Mutating a minibinder against a putative DNA glycosylase

The target is a putative 3-methyladenine DNA glycosylase from Prosthecochloris aestuarii. Its sequence is: MGRVIRDFFTQPTLVVAESLLGKILVHKPRKGFCYKGMIVETEAYLGNGDDACHASRKMTPRNSVMFRNPGTIYVYFTYGAHNLLNIVTEPEGTAGAVLIRAMEPVEGIELMKKNRKTDKVINLMNGPGKLTQAMEISLQQNGSSLHDTTLYLEEGTTIAGSCIETTPRVGISKSTDLLWRKYISDNPYVSKASPLPPTKKKRIVLES

The binder is a helical protein of 87 residues, starting as: MSEAARRALEKRDLLERMAQRADEWSADDEDSPDYIRSMQIMEELVSRSPEADRVFDAFEAEYLAAAPEDKGEVKRRFIRDMARFIQ

This is the structural model for those sequences.
Amino acid sequence: MGRVIRDFFTQPTLVVAESLLGKILVHKPRKGFCYKGMIVETEAYLGNGDDACHASRKMTPRNSVMFRNPGTIYVYFTYGAHNLLNIVTEPEGTAGAVLIRAMEPVEGIELMKKNRKTDKVINLMNGPGKLTQAMEISLQQNGSSLHDTTLYLEEGTTIAGSCIETTPRVGISKSTDLLWRKYISDNPYVSKASPLPPTKKKRIVLES
Amino acid sequence: MSEAARRALEKRDLLERMAQRADEWSADDEDSPDYIRSMQIMEELVSRSPEADRVFDAFEAEYLAAAPEDKGEVKRRFIRDMARFIQ
Repeated sequence: MGRVIRDFFTQPTLVVAESLLGKILVHKPRKGFCYKGMIVETEAYLGNGDDACHASRKMTPRNSVMFRNPGTIYVYFTYGAHNLLNIVTEPEGTAGAVLIRAMEPVEGIELMKKNRKTDKVINLMNGPGKLTQAMEISLQQNGSSLHDTTLYLEEGTTIAGSCIETTPRVGISKSTDLLWRKYISDNPYVSKASPLPPTKKKRIVLES
Repeated sequence: MSEAARRALEKRDLLERMAQRADEWSADDEDSPDYIRSMQIMEELVSRSPEADRVFDAFEAEYLAAAPEDKGEVKRRFIRDMARFIQ
């Protein structure tokens, strides 16, 4: 299996978000440890025109990684004390990233069970905070390039466009009409943050 | 009571419930409505208040440095400190 080349991340953020589905994320933090997961759910964030993006107003020390070269790892520490894995897109100086929201476990499953303190494979990586815990991804990877680290992407299964659902993003309070969440249809490893919708559009109206 | 005052009380109540459960919630809760709503409230506070932003920076540092048995108290203190910025 070949590594995903660096030019992949220079594509538009929404293209990257969709094209990441089916790719394999690999983390080898030290000798004897190998974690692999197939990406099944992503979300796109853009600094320009996206009020849900942390960088929508300006660059800060916390969000500065979003402005680096495409393919840079951006790990966000949340208010819930979990790490969220993002991959930077868009040209340097312009904020853009794809959040990895869920994955199917492929390799290192027994290690993931220990990290997650669960025996249930379906619960290892079916959420953005879960998958980083399972794969030992933390702020230690923040700011590094995917191609120059022990955390990288391999080619996986090509997912046909007819098998991809496009919906609003989960858990945001602004720009709620943007259809910037992508996931593999009927996949059991997709996050449980919202039910898998039928083909009908769903609109979330936030109270003001 | 005004609508704004009612909404503020609802937000504070939610964050206090999250604080009381700080030792219990984990990544497994990330898809629950209360967790999602709490994260939204926190983001709004940080986006509007430099003081709340500094509280969050301190939380990150304190949490990462804390021993495992102390992480729950660090979370609880953070949530209660943030709740003080709700207007």

The site centers on the target's Phe77 to His82, two strand segments joined by a loop carrying Tyr79. Around it lie the target's basic Arg62, Arg116 and Lys130, and its Gly171 to Ser173 loop. All structures and binding changes here are computed predictions, not measurements. Each step is made on, and compared with, the best design so far, called the parent sequence.

What does Y35F do in the binder's third helix?

Prediction: The variant ranks far worse. Phenylalanine keeps the tyrosine's contacts with target Gly80 and His82 and adds Tyr79, but binder Ser26 and Ala27 lose their backbone hydrogen bonds to His82. The cost may come from rearrangement around the ring in this particular sequence.

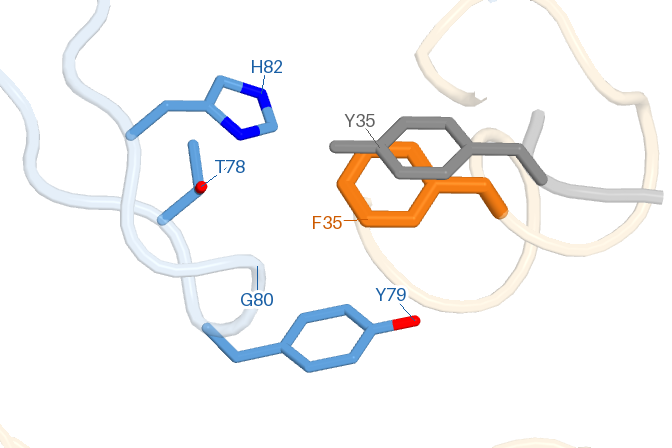
Y35F, with the old side chain gray, the new one orange, and target Thr78, Tyr79, Gly80 and His82 blue. These views use one predicted model apiece and draw its polar contacts as dashes; a bond that most other predictions lack is treated as absent in the text.

How does D28Q/E43T/E44Y fare?

Prediction: Predicted affinity falls sharply. Binder Asp28's salt bridge to target Arg116 disappears, as does binder Glu43's hydrogen bond to target Tyr79. The new threonine and tyrosine reach the target's C-terminal stretch, apparently a poor exchange, though no single mutation can be blamed.

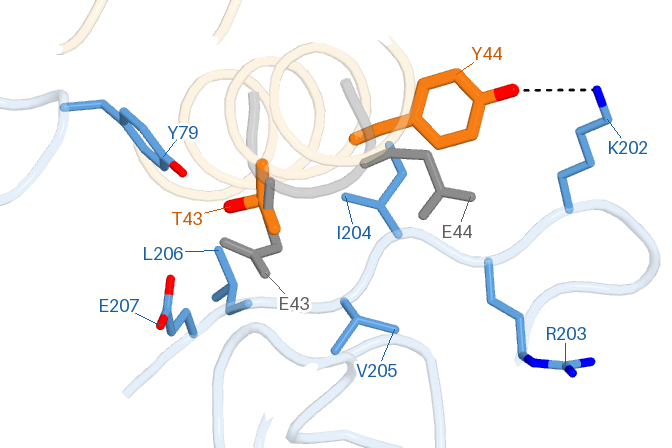
E43T/E44Y with target Tyr79 and Lys202 through Glu207.

What follows from S26P, in the loop before the second helix?

Prediction: It is expected to reduce affinity. Proline only grazes target His82, and the backbone hydrogen bonds to that residue from binder positions 26 and 27 are gone. Its rigid ring and missing amide hydrogen may not suit this loop.

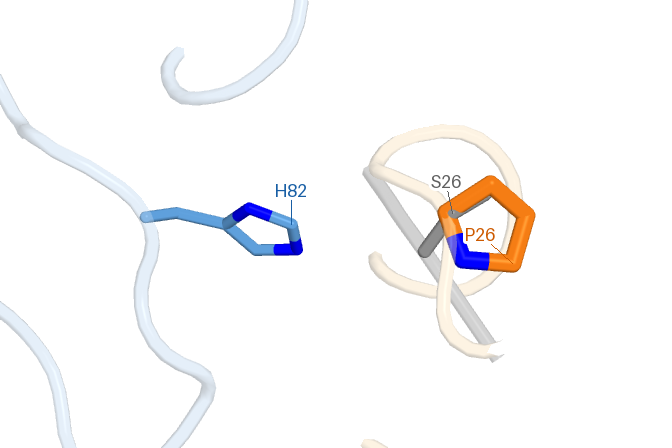
S26P beside target His82.

And A27V, one residue along?

Prediction: Predicted affinity rises, and this becomes the parent sequence. Like alanine, valine rests against target Gly129 and Lys130, but it also lies against His82. The extra nonpolar bulk plausibly fills the space well enough to outweigh losing the backbone hydrogen bonds to His82.

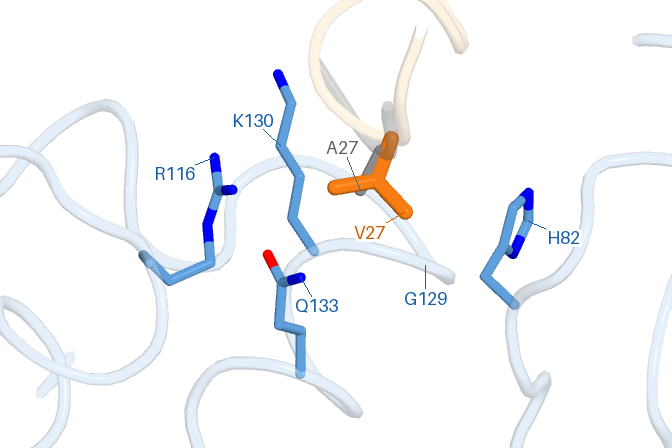
A27V among target His82, Gly129, Lys130 and Gln133.

What happens with M39Q/Q40E/S47D along the third helix?

Prediction: The ranking is about the same, so the parent sequence stays. Binder Asp47 gains a salt bridge to target Lys174, while position 39 leaves target Gly80 and position 40 loses its hydrogen bond to the target's Ile172 backbone. Gains and losses may cancel.

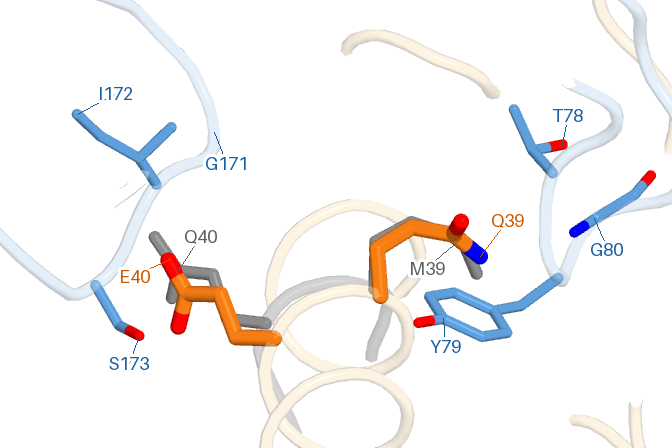
M39Q/Q40E near target Tyr79, Gly80 and Gly171 through Ser173.

How does W25A/A58Q/E60K compare?

Prediction: It ranks slightly better, and all three mutations carry forward. Removing the loop tryptophan gives up contact with target Gly80. In the fourth helix, binder Gln58 stays off the target, and Lys60 leans on target Phe77 as the glutamate does. These contacts do not explain the small gain.

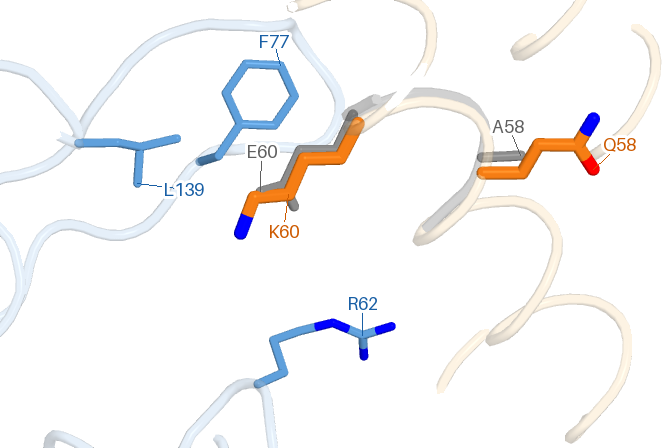
A58Q/E60K with target Arg62, Phe77 and Leu139.

What if that loop position turns acidic, with A25D?

Prediction: Predicted affinity is essentially unchanged, and the mutation is not kept. Aspartate hydrogen bonds to target Gln133, where alanine has no lasting contact. Such a bond may only repay the cost of shedding water.

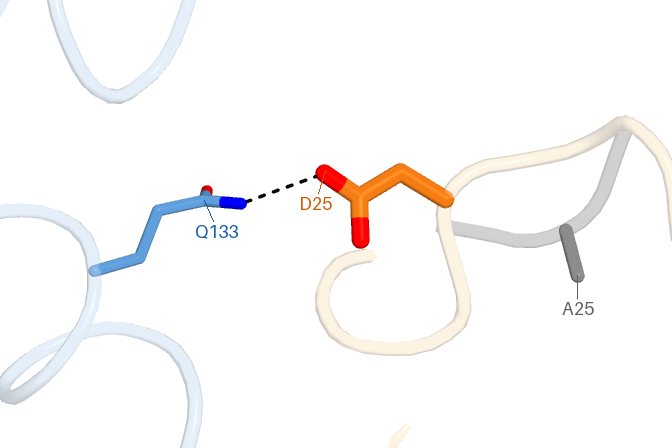
A25D beside target Gln133.

What is the effect of V46W in the third helix?

Prediction: This step ranks worse. Tryptophan touches target Tyr79 just as valine does, but binder Glu43 loses both its packing and its hydrogen bond there. The large ring probably crowds its neighbors around the tyrosine.

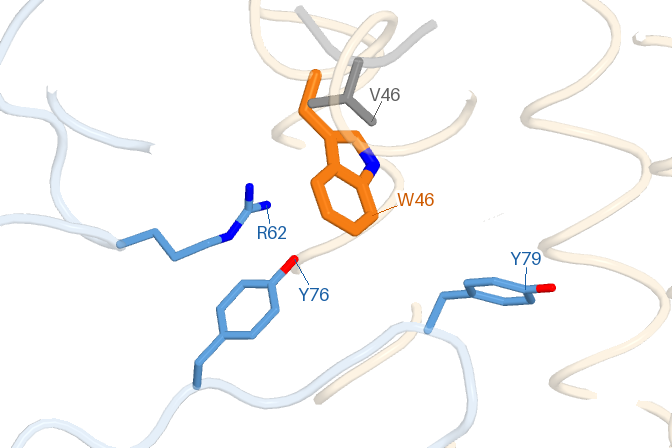
V46W with target Arg62, Tyr76 and Tyr79.

Where does Q40I/K75R/R84Q land?

Prediction: It ranks about level with the parent sequence, which stays. Isoleucine still meets the target's Gly171 loop but cannot make glutamine's side-chain hydrogen bond. Binder position 75 trades a hydrogen bond to target Gly80 for contact with Ala81, and position 84 remains off the interface.

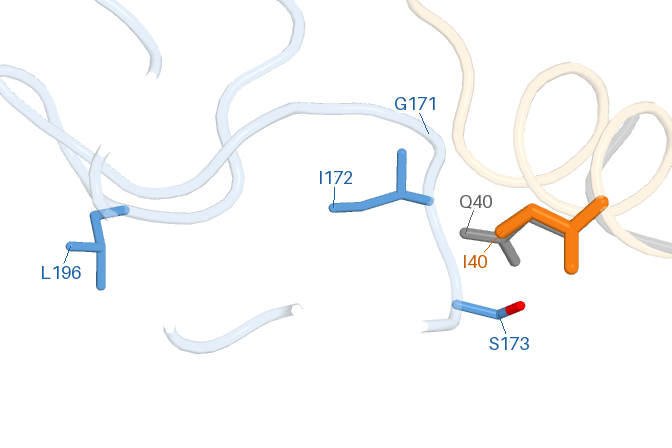
Q40I near target Gly171, Ile172 and Ser173.

What about combining earlier mutations as A25D/Y35F/Q40I?

Prediction: Little change in affinity is expected, and none is carried forward. Binder Asp25 again bonds to target Gln133, Phe35 adds target Gly80 to its His82 contact, and Ile40 reaches target Arg203. The earlier penalty for Y35F is absent, suggesting that it depends on the surrounding sequence.

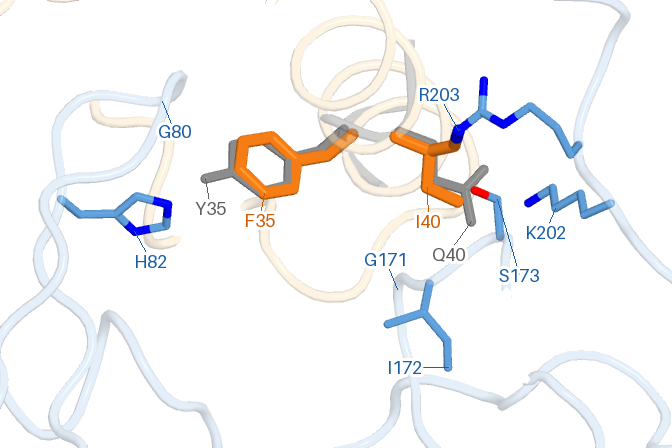
Y35F/Q40I with target Gly80, His82, Gly171, Ile172 and Arg203.

What does V27A/Y35D/F59L do?

Prediction: Predicted affinity falls steeply, and the binder shifts on the target. Its positions 27 and 35 let go of target His82, and position 59 leaves target Phe77. Binder Asp28 also loses its salt bridge to target Arg116. Shrinking three packing side chains together, and charging one, likely removes support for the original placement.

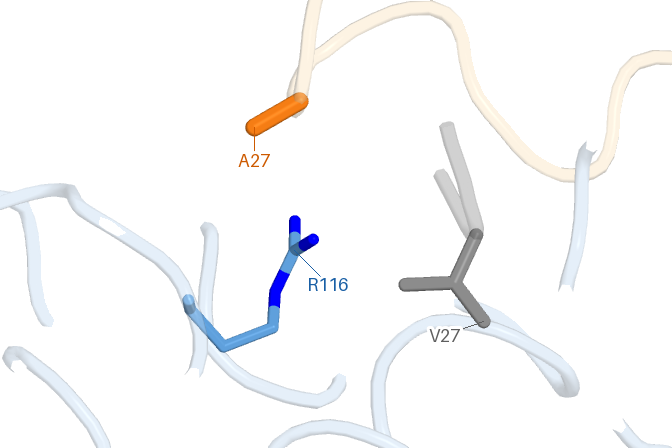
V27A near target Arg116, with the old binder laid onto the new pose.

How does the interface respond to M39G?

Prediction: The variant ranks about the same and is set aside. Methionine lies against target Tyr79 and Gly80, whereas glycine hardly reaches Tyr79. New contacts elsewhere, including a salt bridge from binder Glu43 to target Arg57, may compensate.

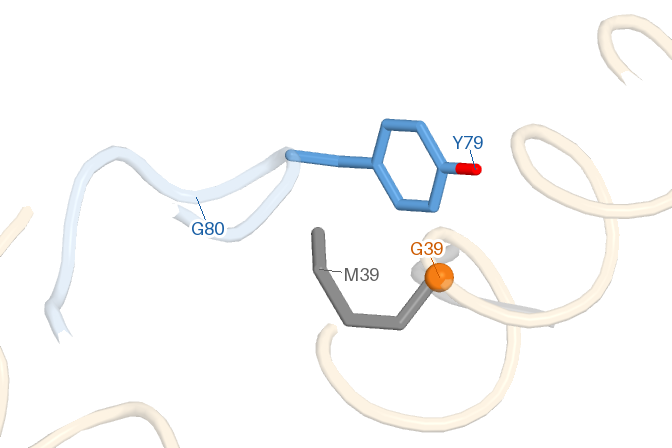
M39G beside target Tyr79 and Gly80.

What comes of the pair Y35F/K75R?

Prediction: It is expected to enhance affinity slightly, and both mutations join the parent sequence. Binder Phe35 covers target Gly80 as well as His82, while Arg75 gives up lysine's hydrogen bond to Gly80. Binder Val27 now reaches target Gln133, and Gln40 bonds to the target's Gly171 backbone. A subtly closer fit may explain the gain, which neither mutation can claim alone.

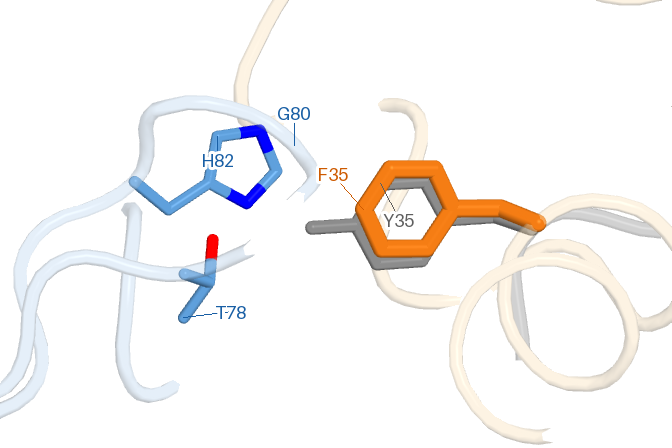
Y35F with target Thr78, Gly80 and His82.

What happens on trimming two side chains with V27A/K60A?

Prediction: Predicted affinity falls. Binder Ala60 still touches target Phe77, but Ala27 keeps only target Lys130, losing His82, Gly129 and Gln133. Given the earlier result for A27V alone, the missing valine is the likelier cause.

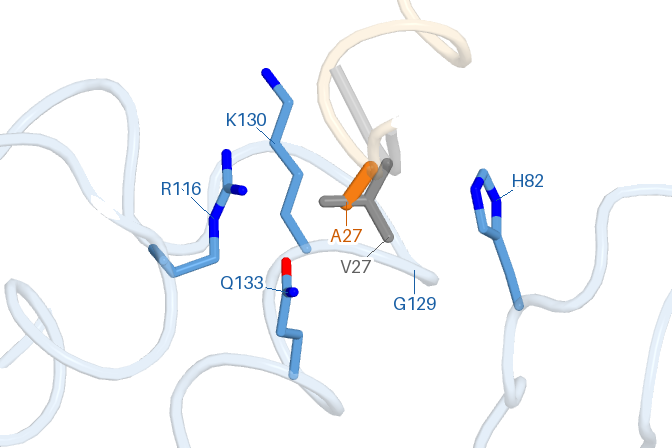
V27A among target His82, Gly129, Lys130 and Gln133.

How does R21E/F35Y rank?

Prediction: It ranks worse. Binder position 21 has no stable target contact either way, and tyrosine meets target Gly80 and His82 as phenylalanine does. Binder Val27 slips off target Gln133, however. The restored hydroxyl, the charge reversal in the first helix, or both could be responsible.

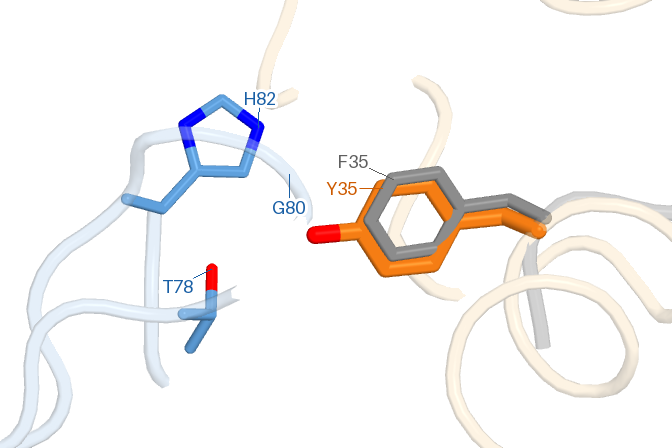
F35Y with target Thr78, Gly80 and His82.

What do the tryptophans of E30W/E43W bring?

Prediction: They are expected to reduce affinity greatly, and the binder can no longer be placed reliably. In the parent sequence, Glu30 hydrogen bonds to the backbone of target Gly129 and Lys130, and Glu43 to target Tyr79. Tryptophan cannot accept hydrogen bonds as a carboxylate does and may be too bulky, though the two mutations' effects cannot be separated.

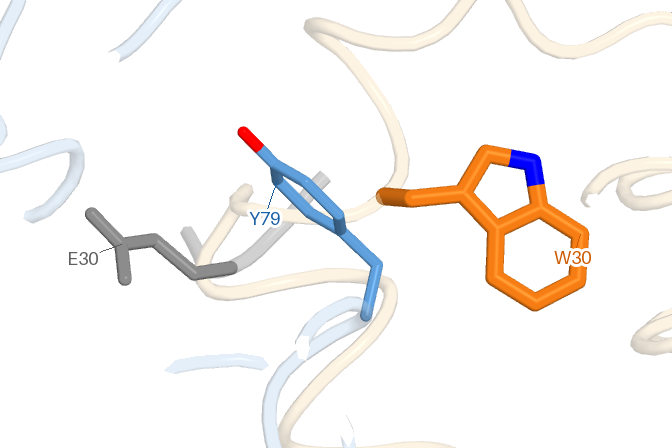
E30W and target Tyr79, with the old binder laid onto the new pose.

The best design overall carries W25A/A27V/Y35F/A58Q/E60K/K75R. It ranks far better than the start, with a confidently predicted interface, and its sequence is: MSEAARRALEKRDLLERMAQRADEASVDDEDSPDFIRSMQIMEELVSRSPEADRVFDQFKAEYLAAAPEDKGEVRRRFIRDMARFIQ

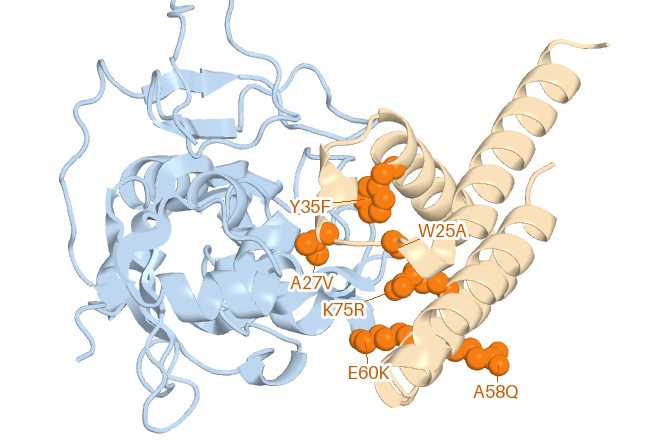
The final complex, with the target pale blue, the binder pale orange, and side chains that differ from the start as orange spheres.

What does this target want from a binder?

The predictions favor a largely nonpolar surface around the target's two aromatic residues, with binder Phe56, Phe59, Tyr63 and Leu64 against Phe77, and binder Met42, Val46 and Phe78 against Tyr79. Valine at binder position 27, between target His82 and Lys130, has the clearest individual support. Position 35 appears to suit an aromatic ring, with phenylalanine favored only alongside other mutations.

Around that core, the favored designs keep acidic side chains: Asp28 for target Arg116, Glu30 for the target's Gly129 and Lys130 backbone, Glu43 for target Tyr79, and Asp53 and Asp57, never varied here, for target Arg62. Binder positions 25, 39 and 40 look tolerant. The predictions disfavor proline at 26, tryptophan at 46, and combinations that replace the acids at 28, 30 and 43 or strip several packing side chains at once.